Designing a nanobody against a carrier domain protein

The surface covered by this nanobody combined helical residues with a neighbouring loop, and mixed leucines and isoleucines with polar and charged side chains. It belonged to a carrier domain-containing protein from Candidatus Gottesmanbacteria.

Target sequence: MNNLGSIKNIISEQFGVSDNIIEPDAKLASDLNLTQLEIIDILTILSRKLKFALPDNIDIESIKSVSDIQNLIEENSEDL

Starting nanobody: EVQLVESGGGLVQAGGSLRLSCVASGIDRKGFHMAWYRQPPGNERDWVATIFGKLYPMADSVKGRFTVSRDNAKNTLYLQMNSLEPEDTATYYCWDYLRDIWGQGTLVTVSS

Structure prediction before any mutation:
Amino acid sequence: MNNLGSIKNIISEQFGVSDNIIEPDAKLASDLNLTQLEIIDILTILSRKLKFALPDNIDIESIKSVSDIQNLIEENSEDL
Amino acid sequence: EVQLVESGGGLVQAGGSLRLSCVASGIDRKGFHMAWYRQPPGNERDWVATIFGKLYPMADSVKGRFTVSRDNAKNTLYLQMNSLEPEDTATYYCWDYLRDIWGQGTLVTVSS
């Protein structure tokens, strides 16, 4: 939840998605109309801005909702 | 200091092949957070491929002709370019998107 603001900003600014529909349970493909490539772009931008390393074994098919992005960030943030 | 150095560019005839390298120095081995871009003469940088976990998404224009691979022990990313065409002529860059660091580029010229 504490990274939701950053996720919303990137999705809305880069892909023109209305800020008010970017909620944790929103589906990236069906609700936000994002392609797999756009989801990869979002994750690479977030990795850079939030300074977390994406895992080498990341399964893009498992990243389906905004909450999945939140969990990915939390699970891969270093003890900073 | 963290640096990326591309190499392997040169002049090649259409239909030919080249393998580009991107050597990362000063970066640990926690996986590759990198992409290949190219800048044709007089044009903007165009995306070529992204290294995303075990996936290598690629621009439609290079799918089937280009292959990405890596050697983690040497901190090196490779771009194998086959069936080259004159429109592949460009300066090729690697980009570390986690650290926002670009290499200096390596020029590829494909002649007819």

Every structure and change in binding described here was predicted, not measured. Each variant was built on and compared with the template, meaning the best design so far. Numbering runs sequentially along each chain rather than following an antibody scheme, and substituted residues always belong to the binder.

1. The first variant combined G31L, H33L, Y56T and Y97A. In CDR1, G31 grazed target D56, while H33 lay against target A53 and L54 and hydrogen-bonded to the latter's backbone. Y56 had no steady contact, and Y97 in CDR3 touched target T44 and L54. Against the template, the prediction was far worse. No reliable pose emerged, and no single substitution could be blamed.

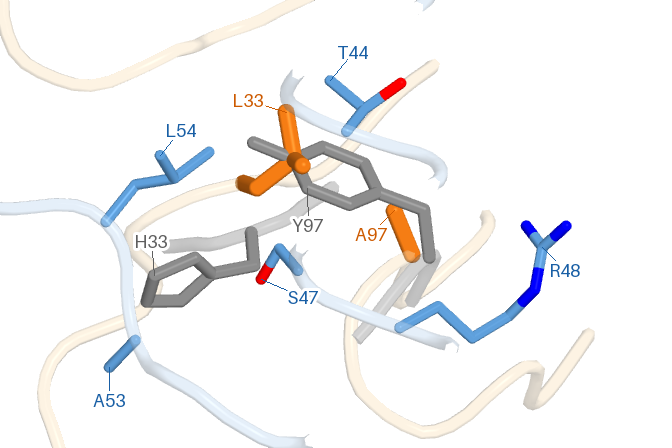
H33L and Y97A near target T44, A53 and L54, with old side chains gray, new ones orange and target residues blue. Throughout, dashed lines are the polar contacts of just the one model drawn; a bond that most other predictions lack is treated as absent in the text.

2. Y56T alone replaced a CDR2 tyrosine that had no lasting contact with the target. The predicted binding call was a large loss. The binder could not be placed with confidence. Contacts did not explain this, though the ring may have supported the binder's own structure.

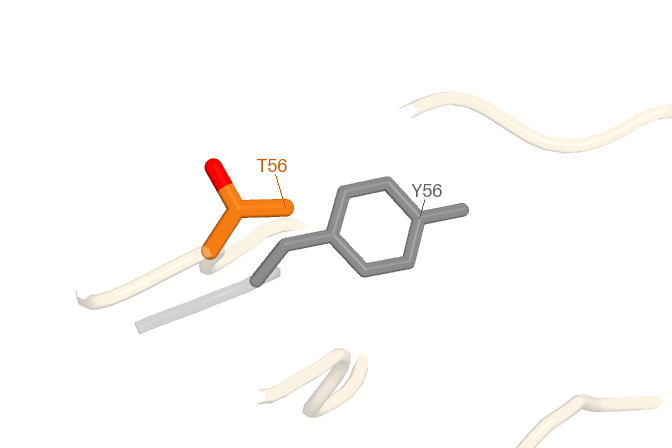
Y56T, with no target residue close enough to be drawn.

3. H33A removed the ring that touched target A53 and hydrogen-bonded to the backbone of target L54. If tested, this variant would be expected to finish far behind the template. Its pose was uncertain, suggesting that this particular template relied on the histidine's contacts.

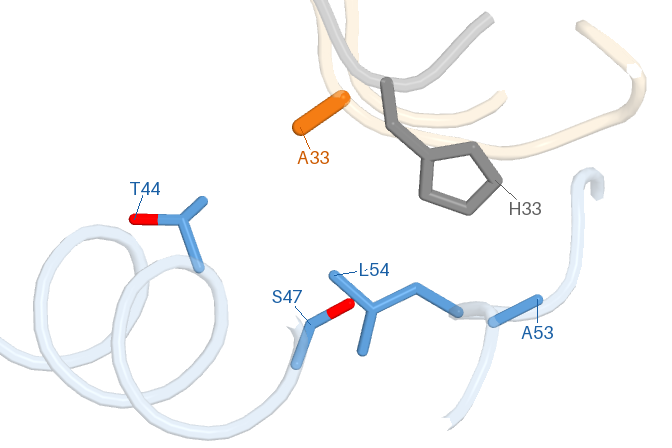
H33A beside target T44, S47, A53 and L54.

4. K30N replaced the CDR1 lysine that formed a salt bridge with target E78. With this substitution, predicted binding went down. No dependable pose remained, perhaps because the charge pair was lost with nothing to compensate for it.

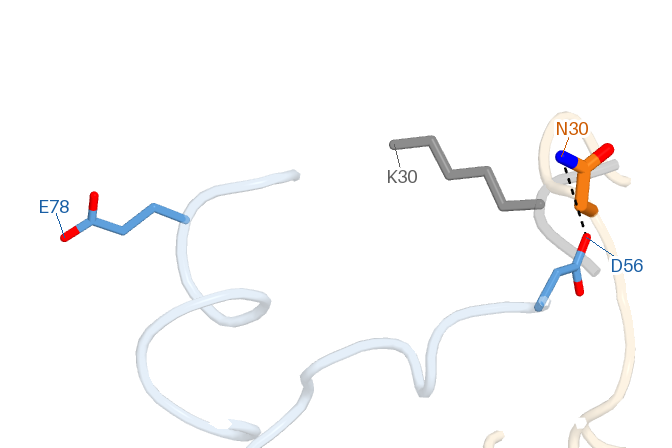
K30N with target D56 and E78.

5. K30N was next combined with L55S, M58Y and D100E. K30 had paired with target E78, L55 had touched target I60, and D100 had rested against target R48, while M58 had no steady partner. The modelled interface was better than the template's, and all four substitutions were carried forward. S55 kept contact with target I60 and hydrogen-bonded to its backbone, and the longer E100 formed a salt bridge with target R48. N30 only brushed the target, and Y58 made no steady contact. Binder K54 gained a backbone-to-backbone hydrogen bond with target I58, and the backbone of binder F32 bonded to target D56, although binder W95 lost target R48. The new polar bonds plausibly outweighed the losses, but no substitution could be credited individually.

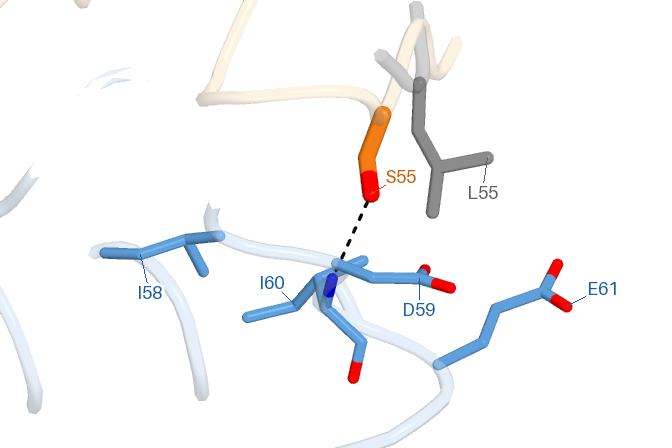
L55S beside target I58, D59, I60 and E61.

6. H33A was paired with P57I. H33 still hydrogen-bonded to the backbone of target L54, and P57 touched target Q36. Predicted affinity was higher, and this variant became the template. A33 had no steady contact, whereas I57 spread across target Q36, L37 and I40. Binder F32 traded its hydrogen bond for packing against target L54 and D56. Broader nonpolar contact may have helped, and either this or the previously gained bonds may have made the histidine dispensable.

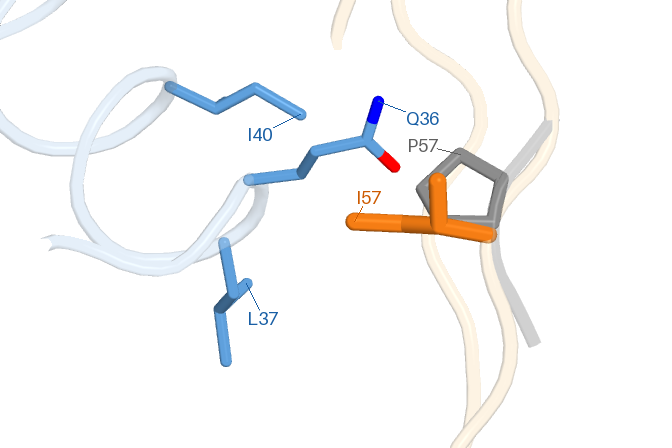
P57I beside target Q36, L37 and I40.

7. T50F and L98R came together. T50 had lightly touched target L37 and I40, and L98 had leaned on target T44. Relative to the template, the computed result was far worse. With no trustworthy pose, crowding by phenylalanine and a poorly placed arginine charge both remained possible causes.

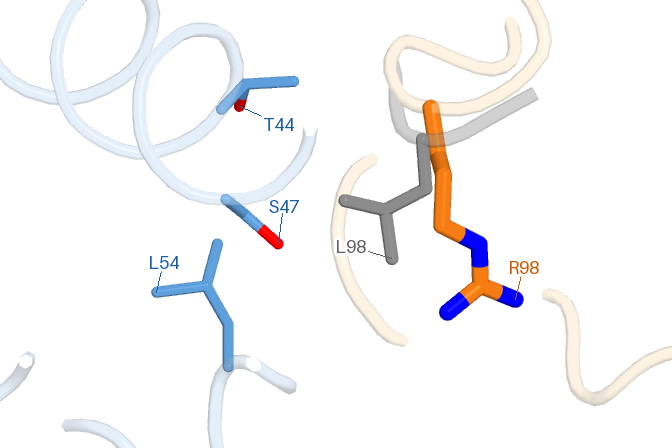
L98R near target T44, S47 and L54.

8. F32V shrank a CDR1 side chain that lay against target L54, P55 and D56. The call on predicted binding was a gain, and V32 entered the template. Valine retained target L54 and D56, while binder L98 now also reached target L54. The smaller side chain probably let the binder's loops settle more closely around that leucine.

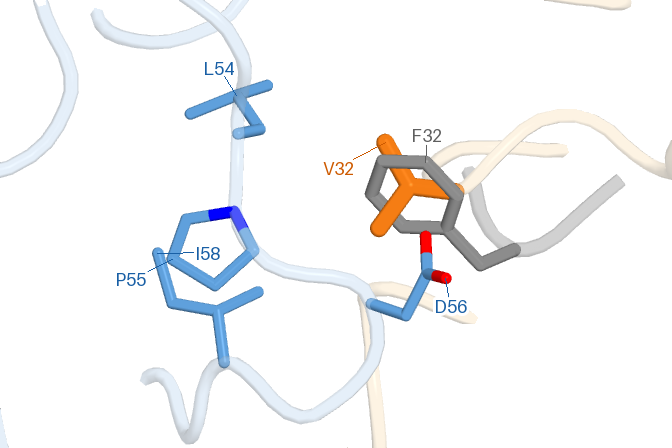
F32V beside target L54, P55, D56 and I58.

9. This variant carried F52M, G53A, Y97N and E100L. F52 had nestled among target I40, L43, L54, I58 and I60, with G53 skimming the target loop. Y97 had touched target I40 and T44 and bonded through its backbone to target R48, the salt-bridge partner of E100. In a test, it would be expected to trail the template badly. No clear pose was found, possibly because several nonpolar contacts and a charge pair were disturbed at once.

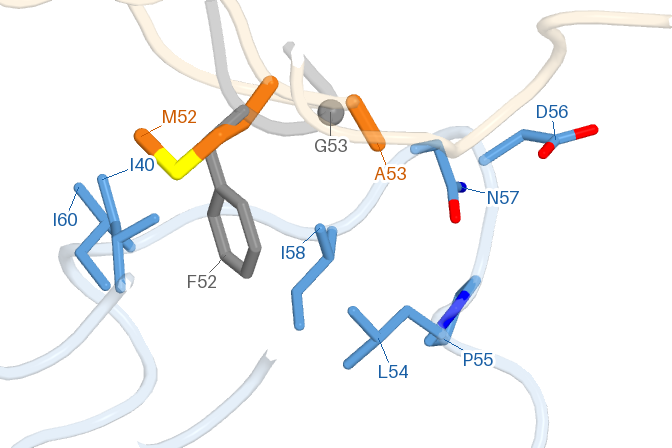
F52M and G53A with target I40, L54, D56, N57, I58 and I60.

10. I57L exchanged the isoleucine on target Q36 and I40 for its isomer. When this substitution was made, modelled binding stayed about level, and the template kept I57. Leucine touched the same residues plus target L37, so the position seemed to tolerate either branching pattern.

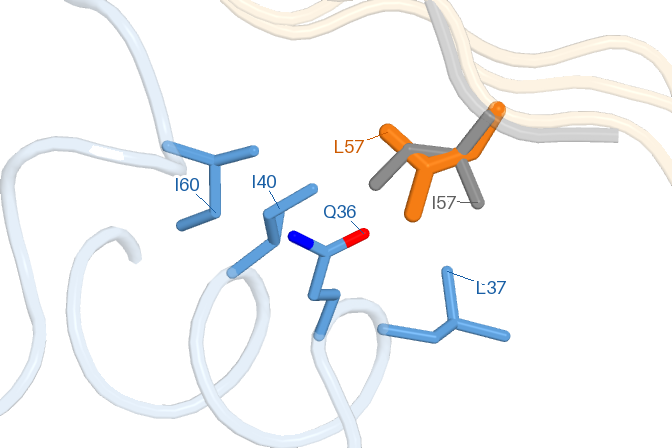
I57L near target Q36, L37, I40 and I60.

11. G53I, S55M, I57Y and Y97K were made together. G53 had skimmed the target loop, and S55 had hydrogen-bonded to target D59 and the backbone of target I60. I57 and Y97 had both touched target I40. The predicted interface was much poorer than the template's. The pose was unresolved, but added bulk in CDR2 and loss of the serine hydroxyl were plausible contributors.

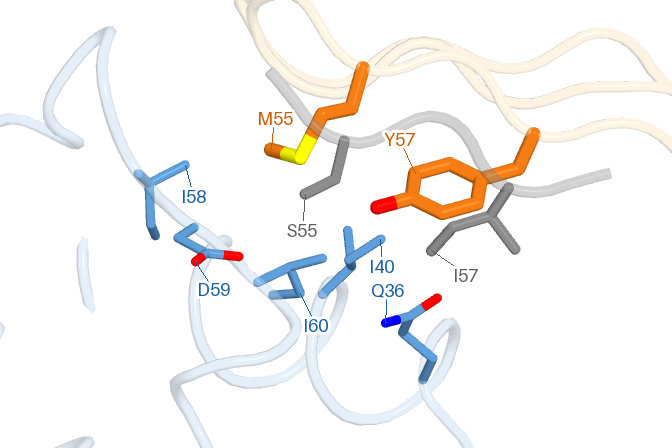
I57Y and S55M near target Q36, I40, D59 and I60.

12. Next came A33Q, S55G, Y97M and L98D. A33 had grazed target T44, on which Y97 and L98 both rested. L98 had also touched target L54, and S55 had bonded to target D59 and I60. Computed affinity appeared far lower than the template's. No convincing pose formed, and placing aspartate beside a target leucine may have been one of several costs.

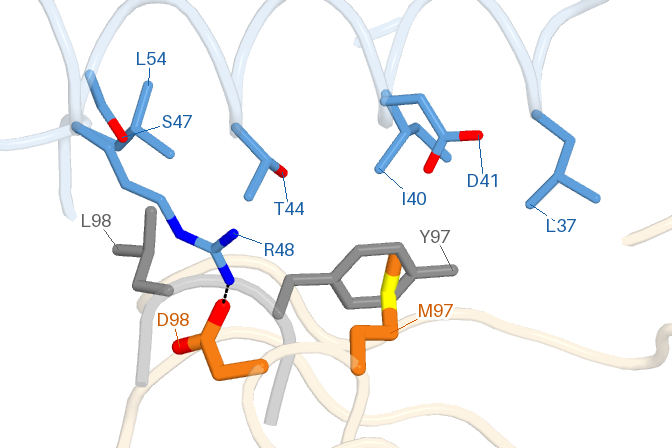
Y97M and L98D near target I40, T44, R48 and L54.

13. F52L and S55E replaced the ring in the target's hydrophobic cluster and the serine bonded to target D59 and I60. Set against the template, the pair was predicted to be far worse. L52 reached only target I40 and I58. E55 lost the hydrogen bonds and brought negative charge close to target D59 and E61. Poorer filling and charge repulsion probably both contributed.

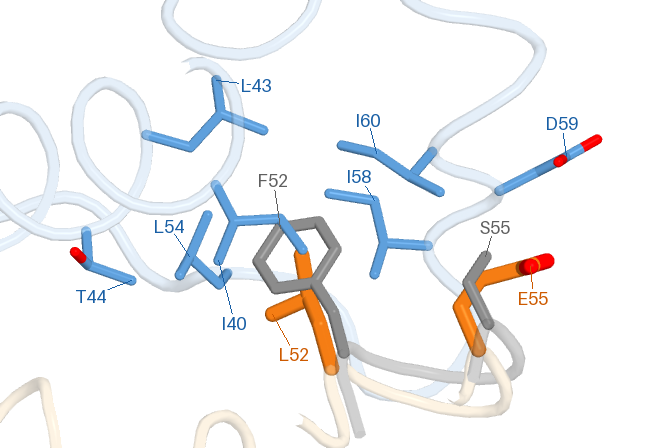
F52L and S55E among target I40, L43, L54, I58, D59 and I60.

14. F52V and E100W changed that same ring and the glutamate paired with target R48. The predicted verdict on binding was a large loss. V52 touched only target I40 and I60, and W100 lay against target R48 without a salt bridge. The backbone hydrogen bond to that arginine shifted from binder Y97 to L98. Valine seemed too small for the cluster, though its effect could not be separated from the lost charge pair.

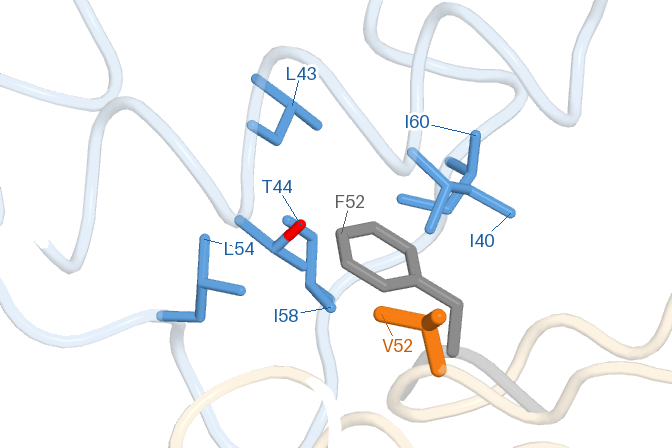
F52V among target I40, L43, L54, I58 and I60.

15. S55T and Y97G altered the serine bonded to target D59 and I60 and the tyrosine on target I40 and T44. If tested, the variant would be expected to fall far short of the template. T55 kept the bond to target I60 but lost that to D59. G97 kept its backbone bond to target R48 but lost the ring's packing. That loss, glycine's flexibility or the missing hydrogen bond could each have mattered.

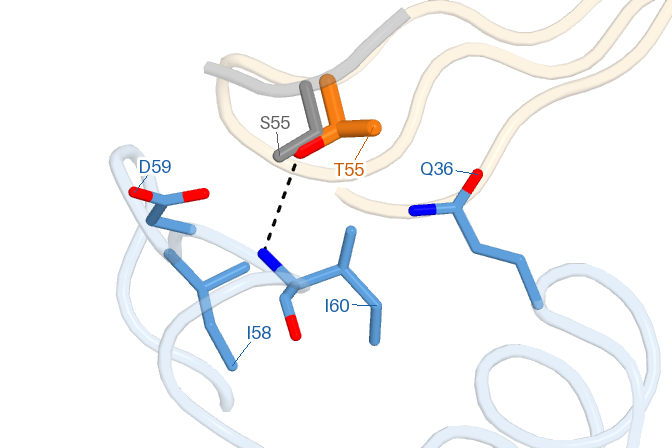
S55T near target Q36, I58, D59 and I60.

16. V32L and Y97L replaced the valine on target L54 and D56 and the tyrosine on target I40 and T44. With both in place, predicted binding dropped. L32 no longer reached target D56, and L97 lost target I40 while keeping T44 and the backbone bond to R48. Leucine apparently reproduced only part of each original fit.

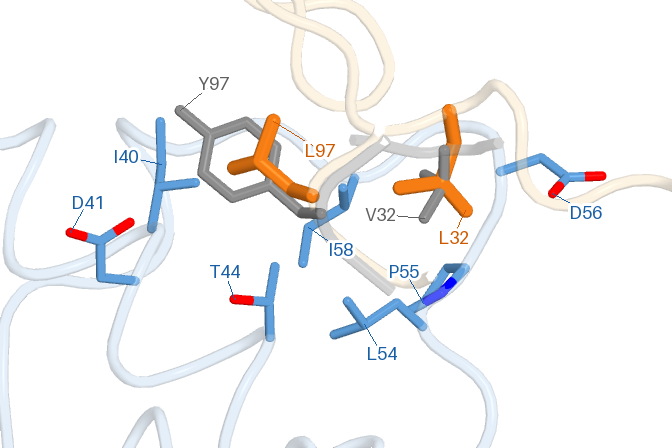
Y97L and V32L near target I40, T44, L54 and D56.

17. A33L, G53I, K54W and I57S were combined. A33 and G53 had made only glancing contacts. K54 had touched target D59 and bonded backbone to backbone with target I58, and I57 had covered target Q36 and I40. The computed interface was far inferior to the template's. No reliable pose showed why, although three enlarged side chains may have obstructed the approach.

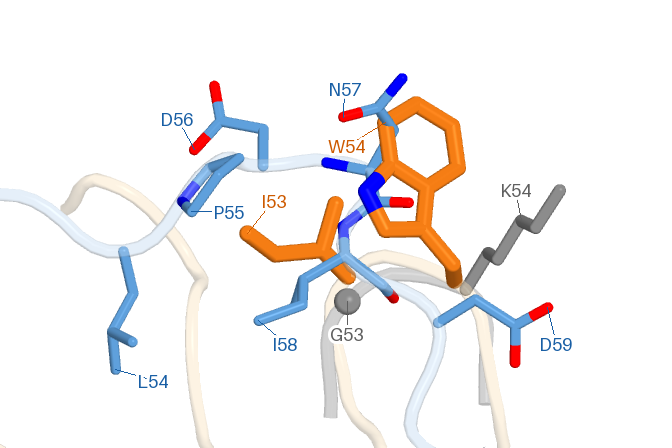
K54W and G53I beside the target loop from L54 to D59.

The best design was variant 8, carrying K30N, F32V, H33A, L55S, P57I, M58Y and D100E. It was predicted to bind far better than the starting nanobody, and its interface was modelled with confidence.

Final sequence: EVQLVESGGGLVQAGGSLRLSCVASGIDRNGVAMAWYRQPPGNERDWVATIFGKSYIYADSVKGRFTVSRDNAKNTLYLQMNSLEPEDTATYYCWDYLREIWGQGTLVTVSS

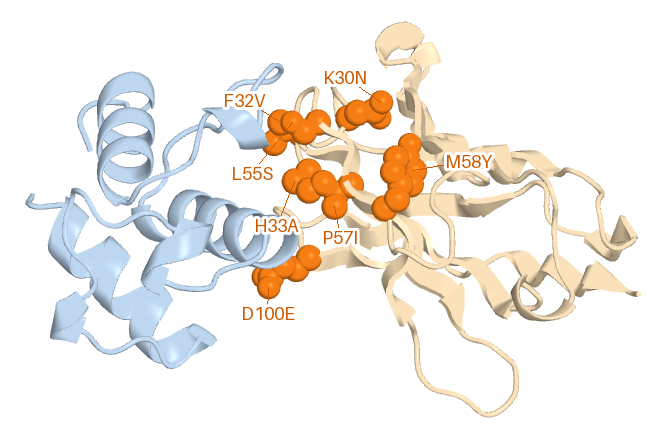
The final complex, with the target pale blue, the binder pale orange and side chains that differ from the start as orange spheres.

Against this target, the predictions favored a hydrophobic centre bordered by hydrogen bonds and a salt bridge. At the centre, the aromatic ring of binder F52 spanned target I40, L43, L54, I58 and I60. Binder W47, T50, Y97 and an isoleucine or leucine at position 57 covered the target helix, while a compact V32 and nonpolar L98 met target L54. At the edges, the favored design had the binder's K54 backbone paired with target I58, a small hydroxyl at binder position 55 for target D59 and I60, and glutamate at binder position 100 for target R48.

The predictions argued against shrinking binder F52, replacing Y97, enlarging G53 or placing an acid near target D59 and E61, although each of these lessons came from combined substitutions. They also favored keeping binder Y56, whose replacement by threonine was very costly in the starting design even though it had no steady contact with the target.